Shaping a nanobody against a rice PUM-HD protein

A phenylalanine juts from a helix of this target, a PUM-HD domain-containing protein from rice (Oryza), amid a patch of leucine, isoleucine and valine edged with charged residues. The binder was a 113-residue nanobody, numbered sequentially along its chain, without an antibody numbering scheme. All structures and outcomes here were computed, so experiments might tell a different story.

Target sequence: MMVMRLKGLMVMMSCQKYGSNVIEKCLTFGSIHDRLVIAADITGAGEDQILMMMMDEHGNYMIQKMLETIADEWVVDLIVTVVNRNFFRLIHNIHGRHVLARLQIMLAARERRRLLALLTPPLDYMG

Starting nanobody: EVQLVESGGGVVQPGGSLRLSCVASRITIRNSFMAWYRQTPGNQRDWLATILIAGGIRYADSVKGRFTVSRDNAKNTVYLQMNSLRPEDTALYYCRDALGDYWGQGTLVTVSS

The predicted pose of the binder on its target:
Amino acid sequence: MMVMRLKGLMVMMSCQKYGSNVIEKCLTFGSIHDRLVIAADITGAGEDQILMMMMDEHGNYMIQKMLETIADEWVVDLIVTVVNRNFFRLIHNIHGRHVLARLQIMLAARERRRLLALLTPPLDYMG
Amino acid sequence: EVQLVESGGGVVQPGGSLRLSCVASRITIRNSFMAWYRQTPGNQRDWLATILIAGGIRYADSVKGRFTVSRDNAKNTVYLQMNSLRPEDTALYYCRDALGDYWGQGTLVTVSS
């Protein structure tokens, strides 16, 4: 199983030209289990490694792809924590700014969906 | 286009307080990285504070404990509460949308006895 053989190497692989293509395809086309193994490896690597990935020319796309393909709240919360703690470095790094922009868009879209659900009346109107 | 309009500047004695406002249009501040800067003549703009997503806030050491940033999403407005003002806080104060690189026109704060 290819993803299990790469366990412990996901951050390094995500920051390389060929490795990032492999990780991206696993996130996009892989099973739910493959995605969770990748996410667990990246999120478990520690804040410094996640930050390095966000500022890497390949790794920043892998962070964005992980956020797109994995909806779990705890993953998003961890990435938000890393971003908030390291904002100054990220906002002044061209690759980091891509992660900030994607996260802002994703959170705004979630808020819009939540607000629409609260504002949409039931279809059974008495009227 | 995006517009940021600061207000609330004025003249205040040392030790006084002011609250600045930054009203945004054509962007939603709810999930934006909004920041405050200030500038004295002949110098670069100094970063003061940034409101982050999910409630995070960062402050420059020079103003930590004296300045507080907040936002009112319903009014699409960011605030800078400035307490214990000093003469060195005299400056033109700007708000900024950090990702979009949009700046306001600034509001002048003068701290003098």

That phenylalanine, F87, initially lay against the nanobody's F33, T50 and L52. The nanobody's I53 covered target V80, L103 and L107, while its L99 rested on target I91, R97, L100 and A101. Salt bridges joined binder R30 to target E111 and binder D101 to target R97. Each round made substitutions in the parent, the best design up to that point, and was judged against it.

1. L52F, in CDR2, was predicted to destabilize the complex severely. Leucine had nestled against the target's N84 and F87, but with phenylalanine no reliable binding arrangement emerged. Both side chains are hydrophobic, so the larger, rigid ring may have been the wrong shape for this spot.

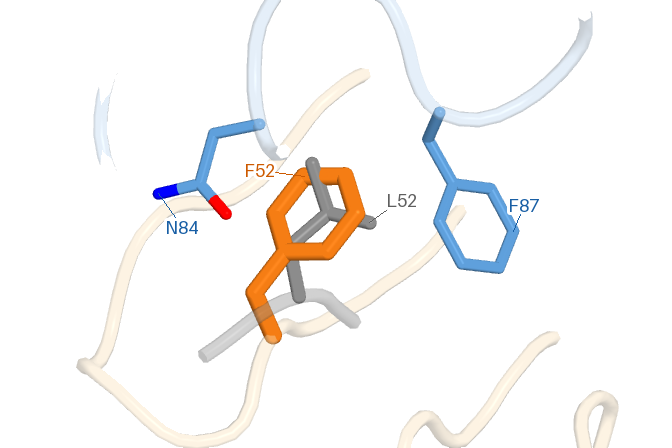
Binder L52F beside target N84 and F87, with the old side chain gray, the new one orange and target residues blue. Only one of the repeated predictions is pictured each time, with dashes for its possible hydrogen bonds; the text counts only contacts that most of the models share.

2. R30K/T50L/I53S was expected to reduce affinity. Binder K30 preserved the salt bridge to target E111 but sat near the similarly charged R114, and binder L50 still lay against target F87. Serine at 53 only grazed target L107, giving up isoleucine's contacts with V80, L103 and the N84 hydrogen bond. Binder A98 also left target I91. Lost hydrophobic cover was a plausible cause, though the substitutions were not separated.

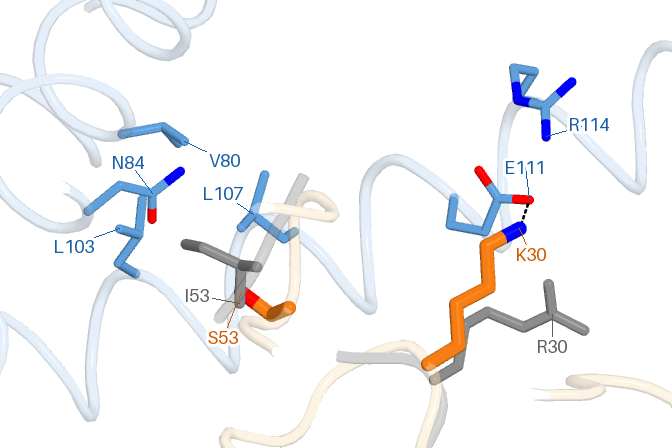
Binder I53S and R30K with target V80, N84, L103, L107, E111 and R114.

3. With N31S in CDR1, the nanobody was predicted to bind worse. Asparagine had brushed target Q104, L107, A108 and E111, whereas serine settled against L107 and A108. Meanwhile, binder I53 lost touch with target V80, which may have outweighed the closer local fit.

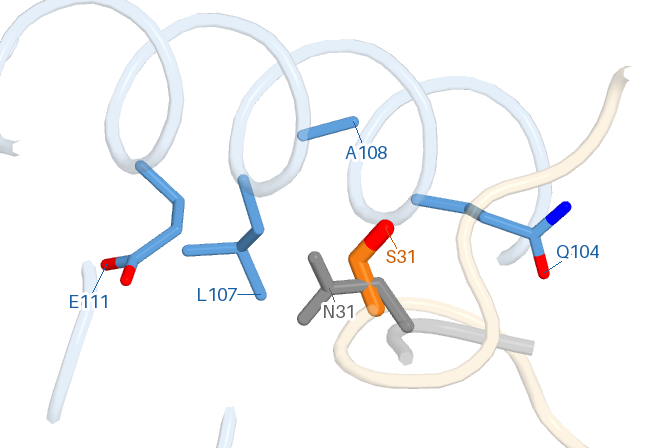
Binder N31S near target Q104, L107, A108 and E111.

4. F33M/L52H/D101Y was predicted to bind much worse. It replaced two of the binder's contacts with target F87 and removed the negative charge that paired with target R97. The variant could not be placed with confidence, leaving no way to apportion the damage.

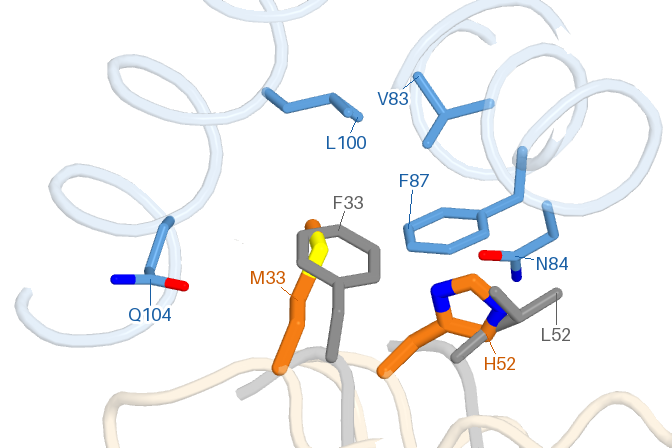
Binder F33M and L52H among target V83, N84, F87, L100 and Q104.

5. For F33L/T50V/A54W, the expectation was a steep drop in affinity. In the parent, binder F33 spanned target F87 and L100, binder T50 also met F87, and binder A54 skimmed target V80. The modelled pose became uncertain. Losing one aromatic ring or accommodating the bulky new one could each have contributed.

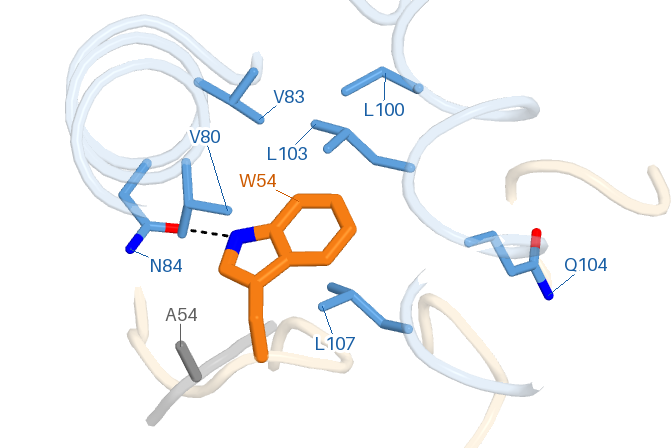
Binder A54W with target V80, V83, N84, L103 and L107.

6. R30K/F33V/A98F was predicted to destabilize the complex greatly, and it yielded no dependable pose. Valine offered far less surface than the ring that had covered target F87 and L100, while phenylalanine added bulk where alanine had met target I91. Every variant replacing binder F33 had fared badly, which suggested it mattered, although it was never changed alone.

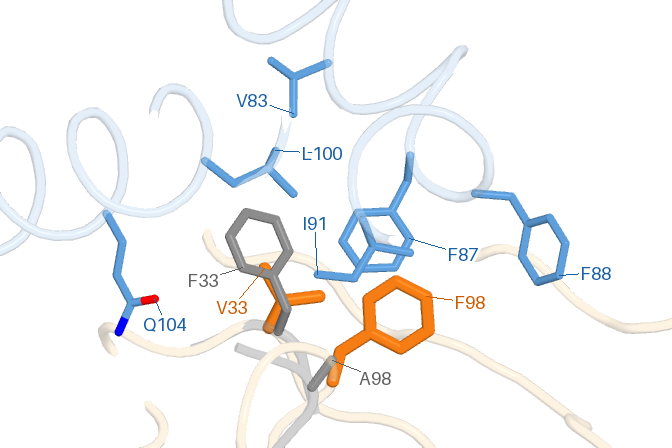
Binder A98F and F33V, overlaid on the parent's pose, with target V83, F87, F88, I91 and L100.

7. A54G was expected to reduce affinity. Alanine's methyl group had made only glancing contact with target V80, and glycine made no lasting contact at all. Losing that small surface, or loosening the CDR2 backbone, might have been responsible.

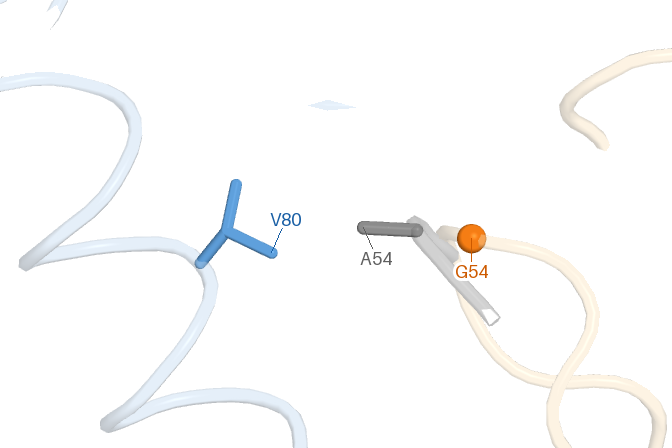
Binder A54G next to target V80.

8. Far worse binding was predicted for L52D. Leucine's contacts with target N84 and F87 gave way to an unresolved pose. Aspartate is close to leucine in size, but burying its charge against an aromatic ring would probably have been costly.

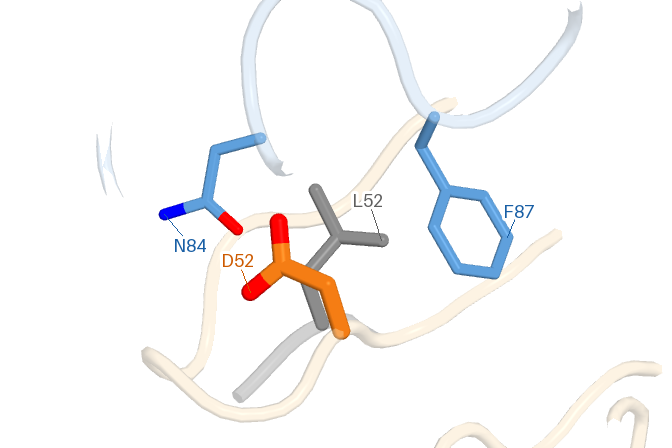
Binder L52D beside target N84 and F87.

9. I53L was predicted to stabilize the complex, and the variant became the parent. Like isoleucine, leucine lay against target V80, L103 and L107 and hydrogen-bonded to N84 through its backbone. The unchanged contacts did not explain the gain, though branching farther from the backbone may have eased the fit.

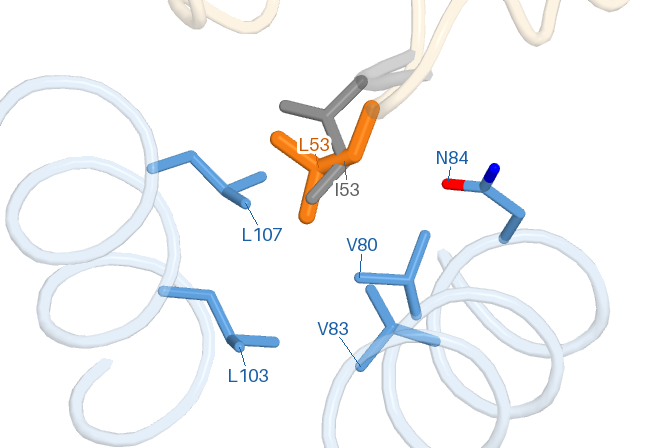
Binder I53L among target V80, V83, N84, L103 and L107.

10. The L52I variant was predicted to bind worse than the new parent and was set aside. Isoleucine kept leucine's contacts with target N84 and F87, and binder L53 even gained one with target V83. Nothing in these contacts accounted for the decline.

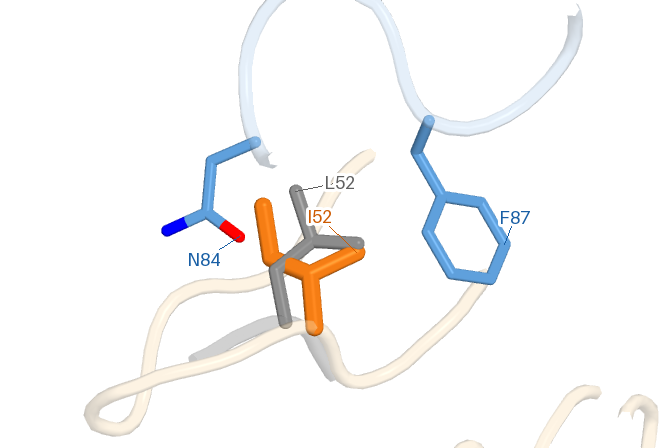
Binder L52I against target N84 and F87.

11. L52I/A54Y/A98M was expected to enhance affinity, and all three substitutions were carried forward. Binder I52 stayed on target N84 and F87. Where alanine had skimmed target V80, binder Y54 lay along D77, V80 and L107 and hydrogen-bonded to D77 and R110. Tyrosine suits such a boundary, offering a ring to greasy side chains and a hydroxyl to charged ones. In CDR3, M98 kept alanine's contact with target I91, reached F87 and added a backbone hydrogen bond to R97. Since L52I alone had been unfavorable, the gain probably came from one or both of its companions.

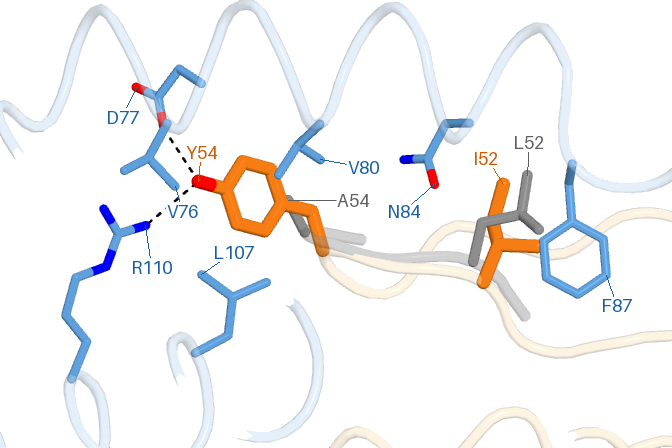
Binder A54Y and L52I with target D77, V80, N84, F87, L107 and R110.

12. N31F/I52L/R58Q left predicted affinity about the same, so the parent stayed. Binder F31 extended from target L107 to A108 and E111, with a backbone hydrogen bond to Q104, and binder L52 kept the usual contacts. Glutamine at 58 retained target F88 but dropped the hydrogen bond arginine had by then formed with the N84 backbone. Binder Y54 lost both its hydrogen bonds and its contact with target L107. Gains and losses may have cancelled.

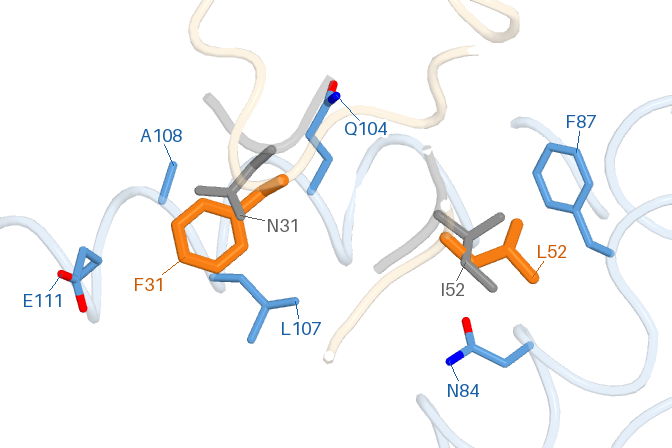
Binder N31F and I52L near target N84, F87, Q104, L107, A108 and E111.

13. G100Y, in CDR3, was predicted to bind about as well as the parent and was not kept. Glycine had no persistent partner, and tyrosine merely brushed target A101 and Q104, while binder M98 lost its hydrogen bond to target R97. The ring apparently found little to rest on.

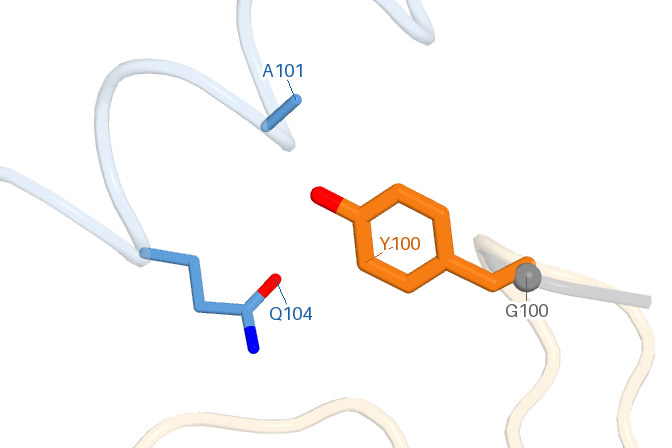
Binder G100Y near target A101 and Q104.

14. No appreciable change in stability was predicted for N31T/L53P/L99F, and the parent was retained. Binder T31 added target A108 and E111 to its L107 contact. Proline at 53 held only target L107 and, lacking a backbone NH, made no hydrogen bond to N84. Binder F99 kept target I91, L100 and A101 but lost R97, and binder Y54 left target D77 and V80. New contacts from binder F33 to target V83 and Q104 may have helped compensate.

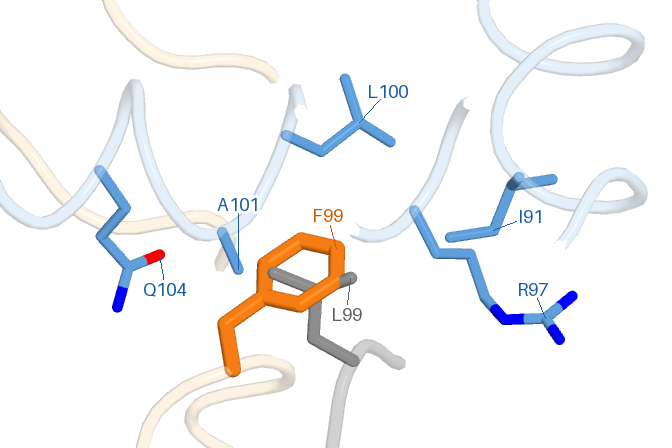
Binder L99F with target I91, R97, L100, A101 and Q104.

15. I52A/L53I/Y54T was expected to reduce affinity sharply. Alanine at 52 no longer reached target N84 or F87, and isoleucine at 53 shifted toward target Q104, L107 and A108, away from V80 and L103. Threonine at 54 touched target V80 and L107 and hydrogen-bonded to N84, but lost D77 and R110. Together, the substitutions seemed to unseat CDR2.

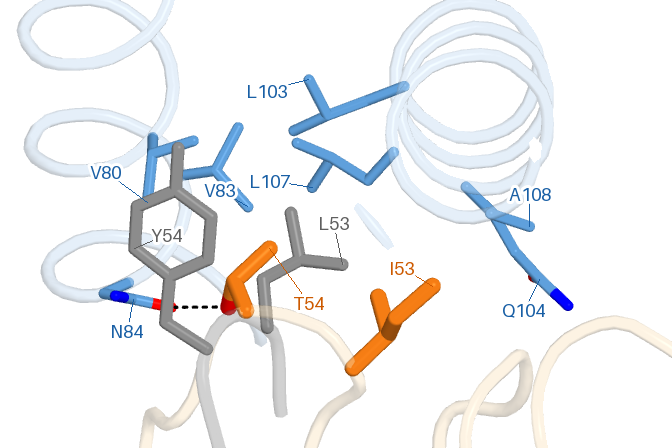
Binder Y54T and L53I among target V80, N84, L103, Q104, L107 and A108.

16. Y54V was predicted to destabilize the complex. Valine just grazed target V80 and L107 and could not hydrogen-bond to D77 or R110, and binder M98 lost its bond to target R97. This single substitution supported a role for tyrosine. Its reach and surface may have mattered more than its hydrogen bonds, which had vanished in round 12 without a net penalty.

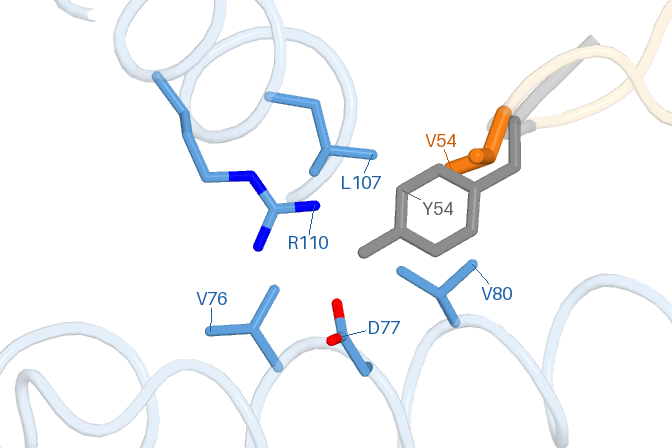
Binder Y54V with target D77, V80, L107 and R110.

17. L53M/Y54W/L99I was predicted to bind far worse, with no trustworthy pose. It altered the binder's two leucines on the patches around target L103 and I91, and swapped tyrosine for a larger ring with no hydroxyl. All three replacements were hydrophobic, so shape may have been the problem, but no single culprit could be identified.

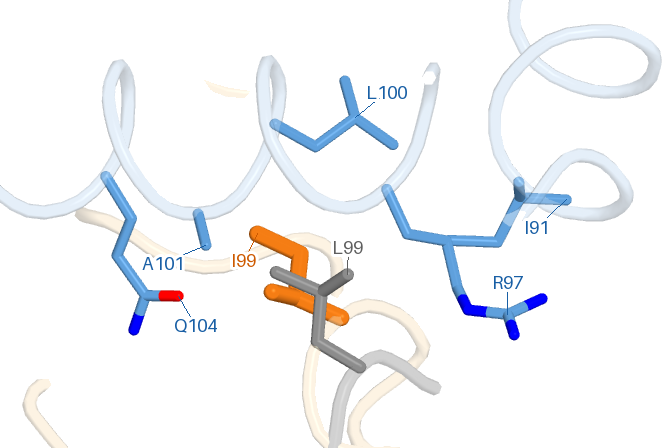
Binder L99I beside target I91, R97, L100, A101 and Q104.

The best design overall came from round 11 and carried L52I/I53L/A54Y/A98M. It was predicted to bind far better than the starting nanobody, with a confidently modelled interface.

Final nanobody: EVQLVESGGGVVQPGGSLRLSCVASRITIRNSFMAWYRQTPGNQRDWLATIILYGGIRYADSVKGRFTVSRDNAKNTVYLQMNSLRPEDTALYYCRDMLGDYWGQGTLVTVSS

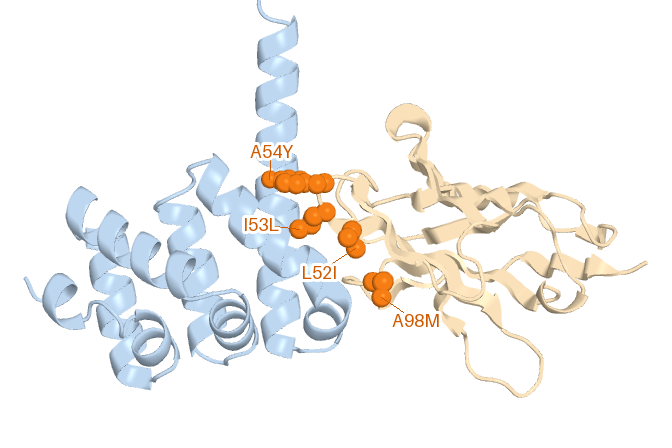
The final complex, with the target pale blue, the binder pale orange and side chains that differ from the start as orange spheres.

For this target, the predictions favored close hydrophobic cover of F87, supplied by binder F33, T50, I52 and M98, with binder W47 and R58 on the adjacent target F88. Binder position 52 called for a medium, branched aliphatic side chain. Leucine beat isoleucine in the direct comparison, while phenylalanine and aspartate were heavily penalized. At 53, leucine was preferred to isoleucine over target V80, L103 and L107, though proline was tolerated in one combination. At 54, the predictions favored a tyrosine reaching from that patch to target D77 and R110.

In CDR3, the favored design placed M98 and L99 on target I91 and paired binder D101 with target R97, though none of the three was tested alone. The predictions argued against shrinking position 54 or putting serine at 31, and, less directly, against replacing F33 or using tryptophan at 54. Extra bulk at binder position 100 brought no expected benefit.